Nanobody substitutions against a Nocardia HypC/HybG/HupF chaperone

The nanobody covered a patch of strands and adjoining loops on a HypC/HybG/HupF family hydrogenase formation chaperone from an unclassified Nocardia. This surface offered aromatic and aliphatic side chains, charged groups and exposed backbone. All structures and binding changes described here came from computation, and none was measured.

Target sequence: MCLGIPGRVLDILDGYHDQIALIDVSGEQRKVNIGLLGDDPARPGDWVIIHMGFVVEKTDEAGAAAVLDGLRLLQRGDQL

Starting nanobody: QVQLVESGGGLVQPGGSLRLSCVDSRSIPGASLVNWYRQAPGKERELVAALITDITESYADSVKGRFTISRDNAKNTVYLQMRDLKPEDTAVYYCNLDRLGGFSPGPWGQGTQVTVSS

Structure prediction before any mutation:
């Protein structure tokens, strides 16, 4: 089971029916499928949660930080 | 090292058909975005067709209804079927395979030349 990864939408790439976004994840750009969002599409500047190459939800900066904090807590638990 | 090999290009008359192929000799497991681009002399490379997660087909307006993208995962081969070819379709055609959610873009091949003239 993989946890969701927070990121920020940089651009909606042309030519993919608005289904592919370029998303910043910790300073690295990734192409990610945003088609699961349906009528609530991701837009440049949005904070999002990514799982298995898809955006699964939109969030905000605080929500992204909370997800990141949760990932860090799980890493500490695994190391103990 | 060569990761993608495009083939199937050639010289064809207007109205003709060609099927381009793209083979990944190393097999890229989990690639979920298939792209065909083209580049005419003096122009930027443009996206012509895409297959998104083996489900959604997307085409540039200039080729809709004439081009069809497909993939045979068992053969690690991607196709671009081109019909009703026009002089404006003259270009070098490139395939590109990406893993969605990954850090690196997929490799570029050397391309295959398509020339449409009378």
């Amino acid at each position: 089971m993989c946890l969701g990864i927070p990121g920020r939408v940089l651009d909606i790439l042309d030519g993919y029916h608005d289904q592919i976004a370029l998303i910043d994840v910790s300073g690295e750009q990734r192409k990610v499928n945003i088609g699961l969002l349906g009528d609530d599409p991701a837009r440049p500047g949005d904070w999002v949660i990514i799982h298995m190459g898809f955006v699964v939800e939109k969030t905000d900066e605080a929500g992204a930080a909370a997800v990141l904090d949760g990932l860090r807590l799980l890493q500490r638990g695994d190391q103990l | 090292q060569v990761q993608l090999v495009e083939s199937g290009g050639g010289l064809v008359q207007p109205g003709g058909s060609l099927r381009l192929s793209c083979v990944d000799s190393r097999s890229i497991p989990g690639a979920s975005l298939v792209n065909w681009y083209r580049q005419a002399p003096g122009k930027e490379r443009e996206l012509v067709a895409a297959l998104i997660t083996d489900i959604t087909e997307s085409y540039a307006d200039s080729v809709k209804g004439r081009f069809t993208i497909s993939r045979d995962n068992a053969k690690n081969t991607v196709y671009l079927q081109m019909r009703d070819l026009k002089p404006e379709d003259t270009a070098v055609y490139y395939c590109n395979l990406d893993r969605l959610g990954g850090f690196s873009p997929g490799p570029w091949g050397q391309g295959t030349q398509v020339t449409v003239s009378s």

Numbering is sequential along each chain, not by an antibody convention. Initially, binder L33, N35, L47, A50 and I52 surrounded target Y16, while binder S58 hydrogen-bonded to the backbone of target G15. CDR3 lay along target E28 to V32, with binder D98 forming a salt bridge to target K31. Each candidate was made from the running best and compared with it.

1. S to Q at position 58, with L to Y at position 100, greatly reduced predicted binding. The CDR2 serine had bonded to the target backbone, and the CDR3 leucine had packed against target I20, K31 and V32. Both replacements were larger and may have crowded the interface, but no reliable pose emerged to show this. The starting design stayed.

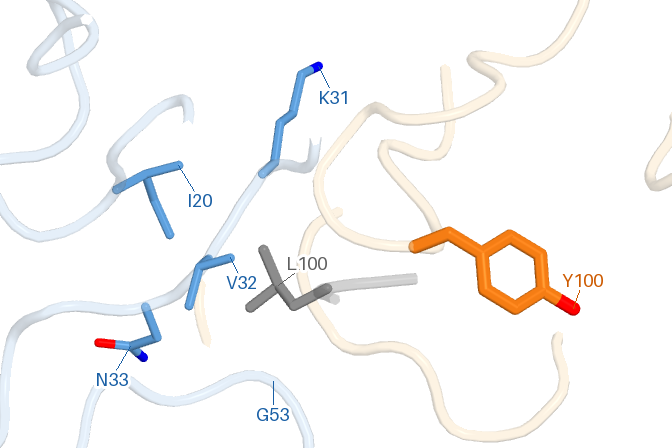
L to Y at position 100, overlaid on the earlier pose near target I20, K31 and V32, with the old side chain gray, the new one orange and the target blue. Dashes in these pictures mark polar contacts in a single prediction; the text follows the consensus of the predictions, so the two can differ.

2. T to S at position 53 and F to P at position 103 improved predicted binding. In CDR2, threonine had only grazed target N33 and F54, whereas serine hydrogen-bonded to N33. In CDR3, proline gave up most of phenylalanine's packing against target E28 and R30. The new bond or a stiffer loop may have outweighed that loss. Both substitutions were carried forward.

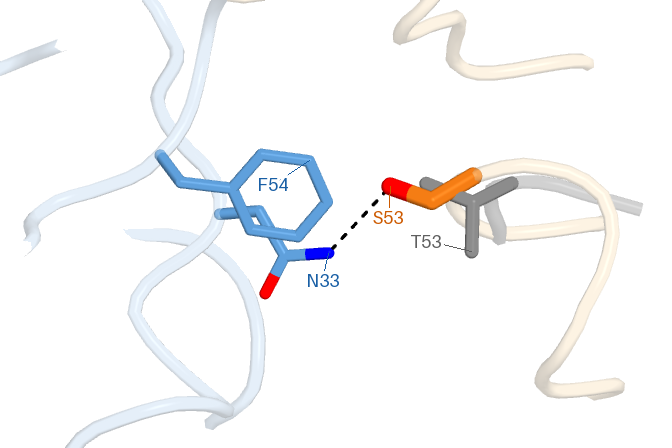
T to S at position 53, beside target N33 and F54.

3. S to P at position 53, combined with S to G at position 58, gave a poorer predicted binder. Proline still bonded to target N33, through backbone, but glycine lacked the hydroxyl that by now reached both target G15 and H17. Binder L100 also lost its packing on target K31. The missing hydroxyl was a plausible cause, though not an isolated one.

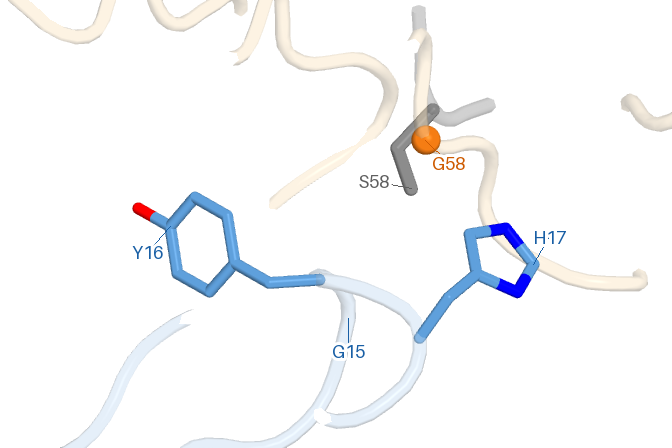
S to G at position 58, near target G15, Y16 and H17.

4. G to S at position 102 was favored by the calculation and became the running best. Glycine had brushed target R30, and serine did little more, brushing Q29 too. However, neighboring binder P103 now packed against target E28 and R30. The benefit was probably indirect, with a less flexible residue settling CDR3 against the strand.

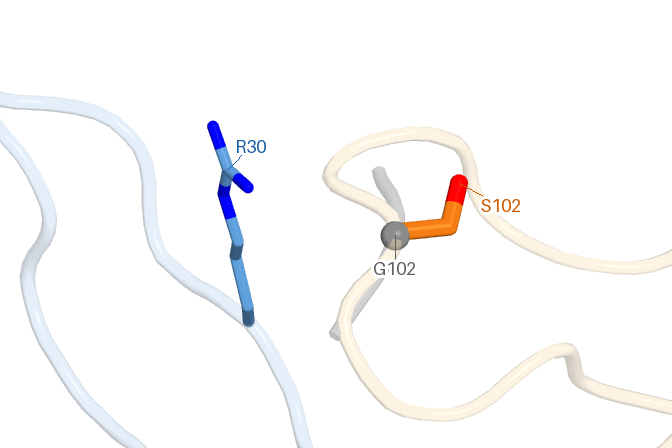
G to S at position 102, beside target R30.

5. A to V at position 50 and I to H at position 52 were computed to be strongly unfavorable, and no dependable pose was found. Both original CDR2 residues had packed on target Y16, with isoleucine also reaching Q19 and I20. Added bulk, or a polar ring in this largely nonpolar cluster, could have spoiled the fit.

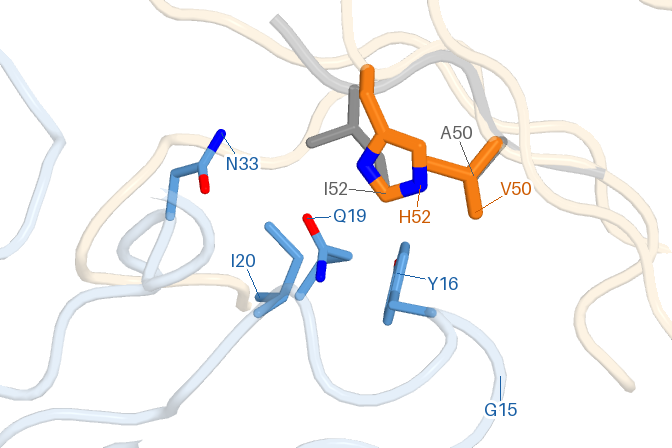
A to V at position 50 and I to H at position 52, overlaid on the earlier pose near target Y16, Q19 and I20.

6. With Y to N at position 59 and P to T at position 103, the candidate was inferior by the score. CDR2 position 59 remained in marginal contact with target H17, and threonine packed on target E28 and R30 as proline had. The contacts did not explain the decline, although losing proline's rigidity may have mattered.

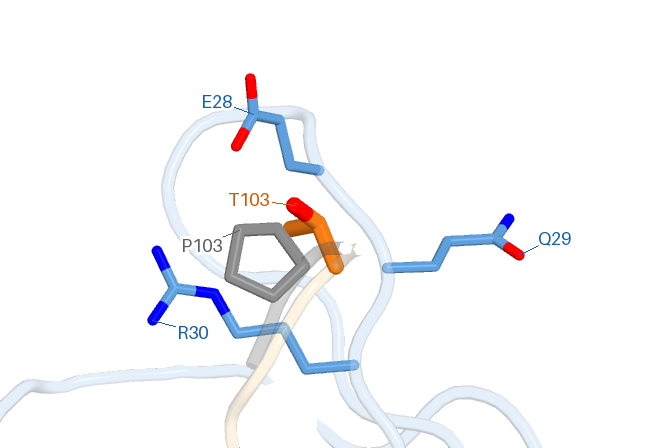
P to T at position 103, against target E28, Q29 and R30.

7. D to Q at position 98, together with S to D at position 102, made a much poorer predicted binder whose placement was uncertain. Neutral glutamine could not replace aspartate's salt bridge to target K31. The new aspartate put a charge where serine had only skimmed target Q29 and R30, and either CDR3 change could have been responsible.

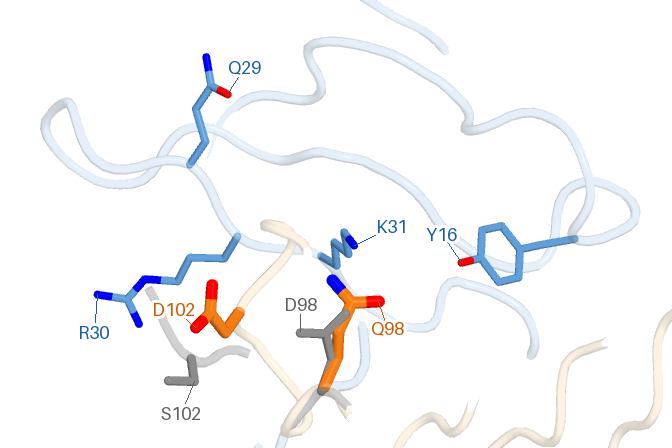
D to Q at position 98 and S to D at position 102, overlaid on the earlier pose near target Q29, R30 and K31.

8. The calculation strongly disfavored I to F at position 52 paired with P to K at position 103. No trustworthy pose remained. Phenylalanine may have fitted poorly where isoleucine had met target Y16, Q19 and I20, while lysine would have brought positive charge close to target R30, on which proline had rested.

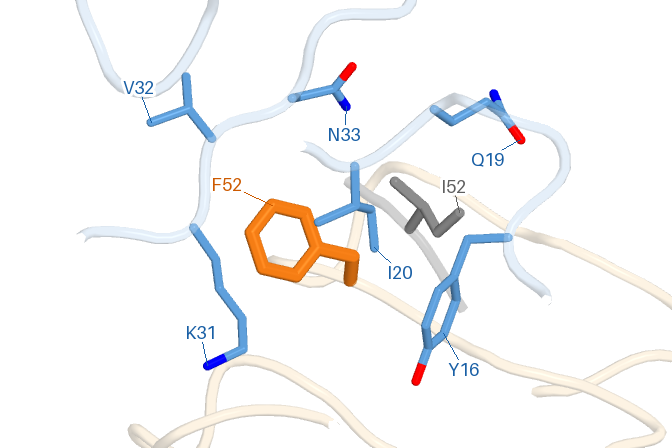
I to F at position 52, near target Y16, Q19 and I20.

9. A to N at position 31 and E to T at position 57 were superior by the score, and both were kept. Neither original residue had made a lasting target contact. In CDR1, asparagine now hydrogen-bonded to the backbone of target M52 and G53 and packed on F54, its amide suiting an exposed loop. The CDR2 threonine only brushed target H17, making asparagine the likelier contributor.

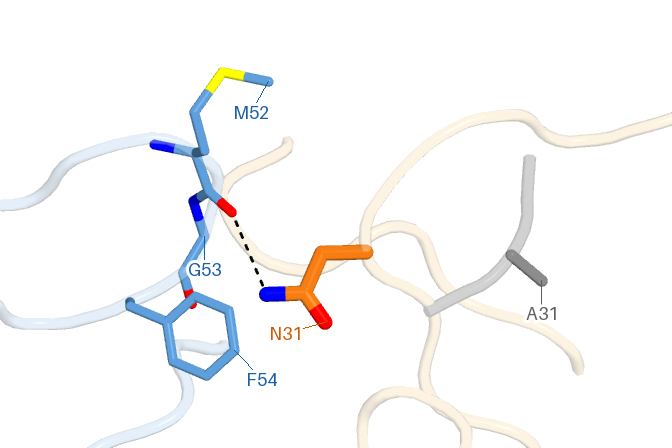
A to N at position 31, with the old binder overlaid on the new pose, beside target M52, G53 and F54.

10. Predicted binding fell steeply with S to D at position 53 and L to F at position 100, leaving no credible pose. Aspartate replaced a small hydrogen-bond partner of target N33 with a charged group. Phenylalanine kept leucine's hydrophobicity, but its rigid ring may not have suited the space by target I20, K31 and V32.

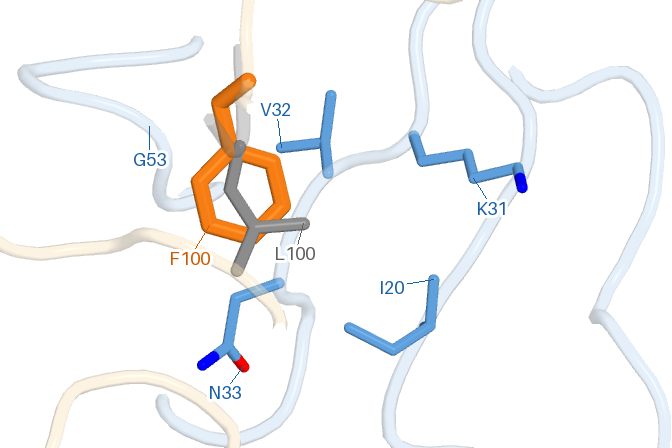
L to F at position 100, near target I20, K31 and V32.

11. I to W at position 52 reduced predicted binding. Tryptophan kept isoleucine's partners, added packing on target H17 and hydrogen-bonded to target Q19, while the backbone of binder T57 gained a bond to H17. However, binder N31 lost its hold on target M52, G53 and F54. The large ring apparently shifted the nanobody, gaining local contacts at the expense of those across the site.

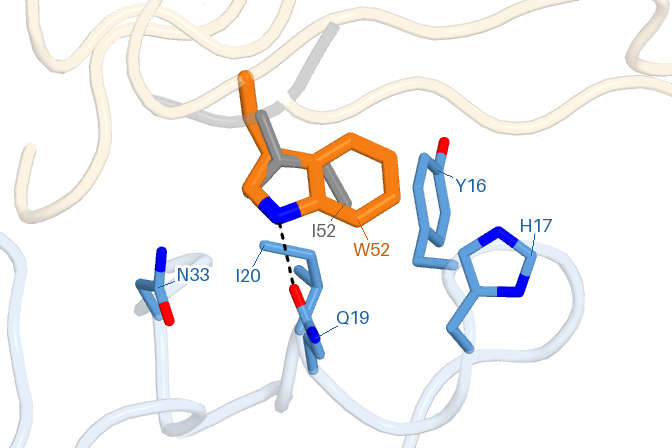
W replacing I at position 52, among target Y16, H17, Q19 and I20.

12. S to A at position 58 and G to A at position 101 were computed to be unfavorable. Alanine at 58 packed on target Y16 and H17 but lost serine's bonds to G15 and H17. Alanine at 101 preserved glycine's backbone bonds to target R30 and K31, although binder P103 slipped off target E28. As in candidate 3, the lost hydroxyl was a reasonable suspect.

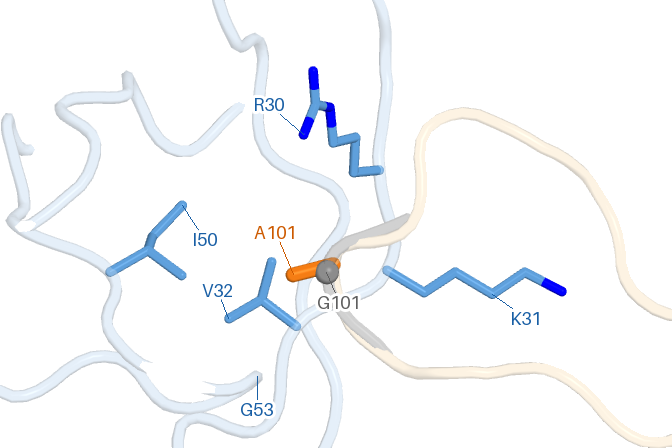
G to A at position 101, near target R30, K31 and V32.

13. N to D at position 31, with L to Y at position 100, was far inferior by the score and could not be placed reliably. Aspartate lacked the amide donor that probably served the backbone of target M52 and G53. Tyrosine again replaced the leucine lying against target I20, K31 and V32, so the two effects could not be separated.

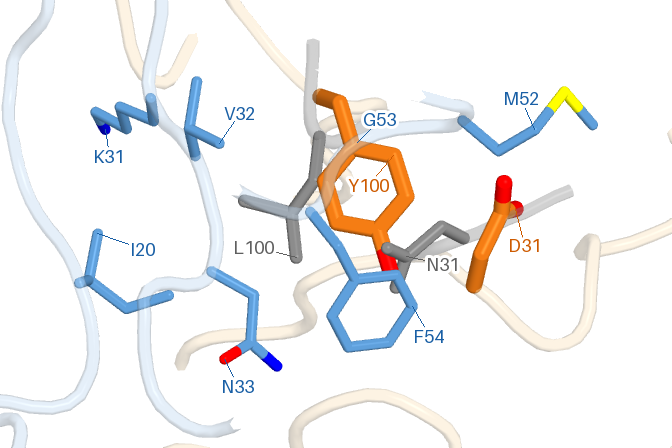
N to D at position 31 and L to Y at position 100, overlaid on the earlier pose near target I20, K31, M52 and G53.

14. L to M at position 33 sharply reduced predicted binding. This CDR1 residue still packed on target Y16 and I20, but binder S58 lost its bond to target H17, and binder L100 lost contact with target V32. Leucine's branched shape may have supported the surrounding interface, though these changes hardly explained so large a penalty.

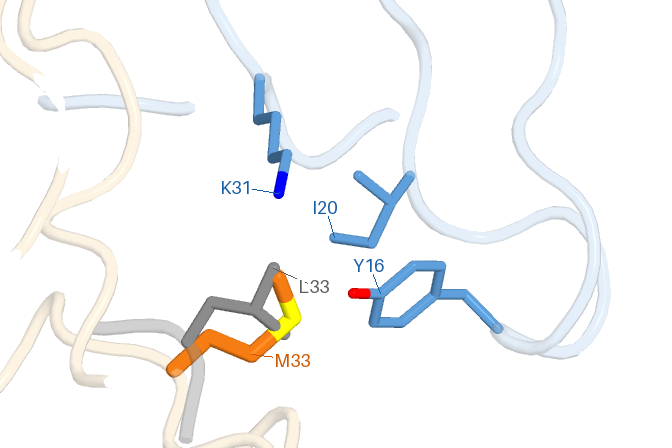
L to M at position 33, against target Y16 and I20.

15. S to N at position 53 and L to K at position 100 were heavily disfavored by the calculation, with no convincing pose. Asparagine may have been too long to reproduce serine's bond to target N33. Lysine would have put a positive charge into leucine's hydrophobic contact, right beside target K31.

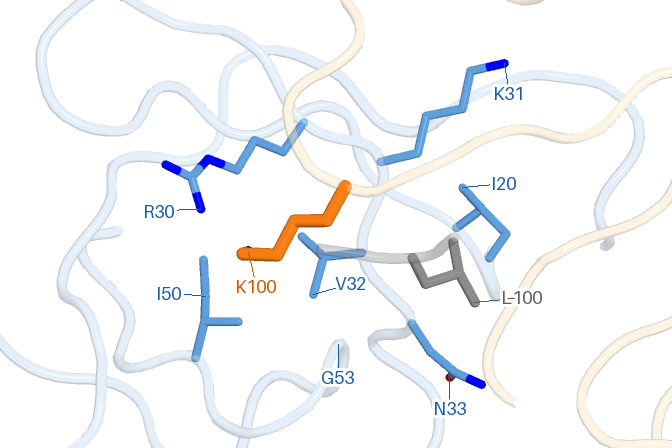
L to K at position 100, overlaid on the earlier pose near target I20, K31 and V32.

16. V to D at position 34 and I to L at position 52 gave a better predicted binder, and both were carried forward. CDR1 position 34 made no persistent target contact before or after. Leucine packed on target Y16, Q19 and I20 just as isoleucine had, while binder N35 lost its packing on Y16. The contacts left the gain unexplained.

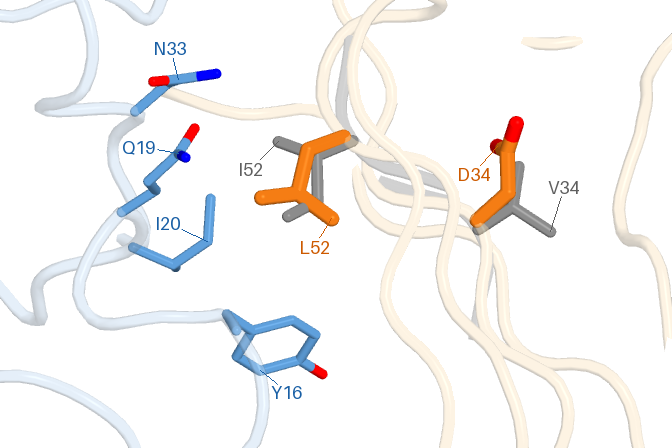
V to D at position 34 and I to L at position 52, with target Y16, Q19 and I20.

17. N to L at position 31 was disfavored by the calculation. Leucine packed on target M52 but gave up asparagine's bonds to the M52 and G53 backbone and its packing on G53 and F54. Binder L100 also left target I20. With similar size but no amide, leucine suggested that polar recognition mattered here.

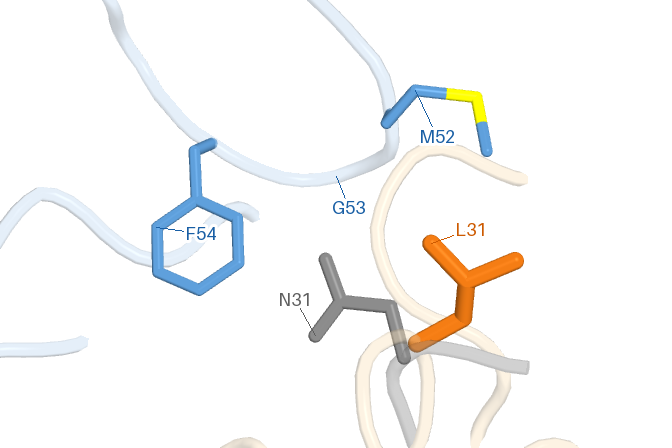
N to L at position 31, beside target M52, G53 and F54.

18. G to E at position 101 and P to H at position 103 greatly reduced predicted binding. Glutamate lost glycine's backbone bonds to target R30 and K31, keeping only glancing contacts. Histidine traded proline's packing for a bond to target R30, and binder L100 came away from target I20 and G53. Since alanine had preserved the backbone bonds, glutamate's size or charge may have displaced the loop.

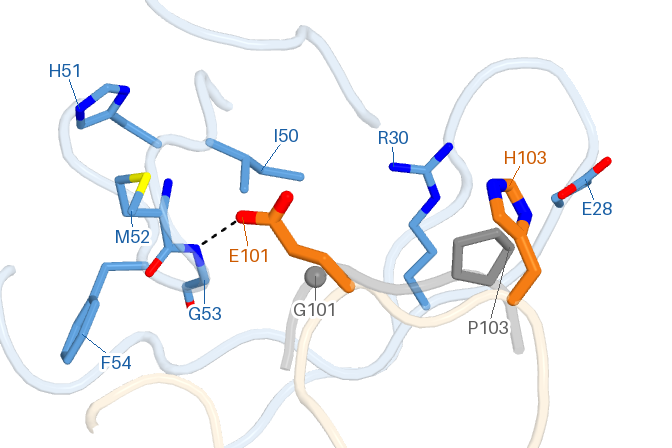
G to E at position 101 and P to H at position 103, near target E28, R30, M52 and G53.

19. R to E at position 99 yielded a poorer predicted binder. Neither residue at this CDR3 position engaged the target consistently, so contacts offered no explanation. The charge reversal might have altered the loop's shape or longer-range electrostatics.

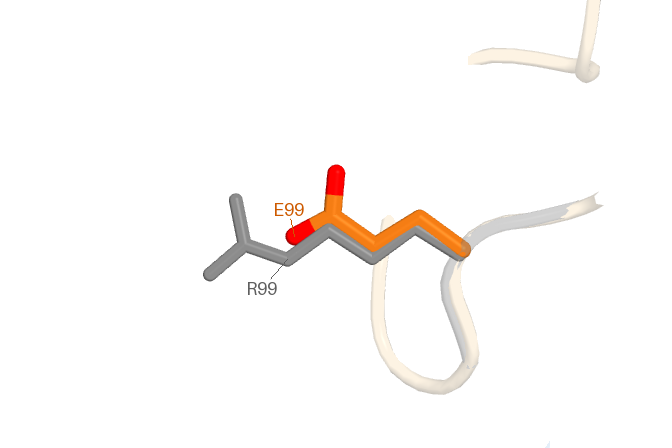
R to E at position 99, with no target residue near enough to be drawn.

Candidate 16 was the best design overall, with a confidently modelled interface and much better predicted binding than the start. It carried N31, D34, L52, S53, T57, S102 and P103.

Final nanobody: QVQLVESGGGLVQPGGSLRLSCVDSRSIPGNSLDNWYRQAPGKERELVAALLSDITTSYADSVKGRFTISRDNAKNTVYLQMRDLKPEDTAVYYCNLDRLGSPSPGPWGQGTQVTVSS

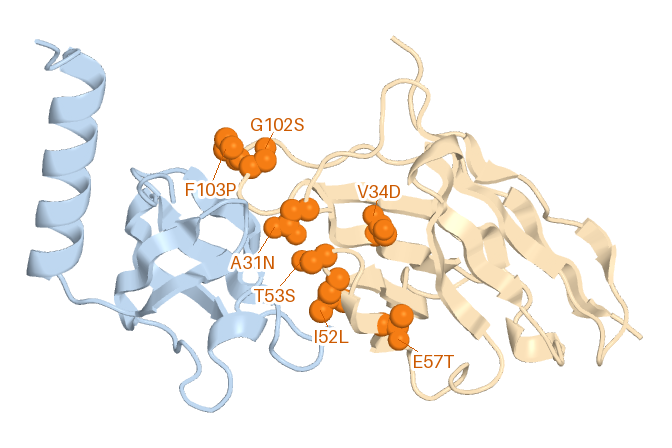
The final complex, with the target pale blue, the binder pale orange and side chains that differ from the start as orange spheres.

The predictions favored a close aliphatic fit around target Y16 and I20, supplied by binder L33, A50, L52 and L100, with framework L47 alongside and binder N35 hydrogen-bonding to Y16. Around this core, they favored compact polar side chains: binder N31 for the backbone of target M52 and G53, binder S53 for target N33, and binder S58 for the backbone of target G15. Along the target strand, the preferred CDR3 had D98 paired with target K31, G101 bonding through its backbone to target R30 and K31, and S102 preceding a P103 packed on target E28 and R30.

The predictions argued against methionine at binder position 33, tryptophan at 52, leucine at 31 and glutamate at 99. Aromatics or lysine at 100, glutamate at 101 and loss of the hydroxyl at 58 also looked best avoided, although these were tested only in pairs. Overall, the calculations favored side chains that let the whole interface stay seated over larger ones that added local contacts.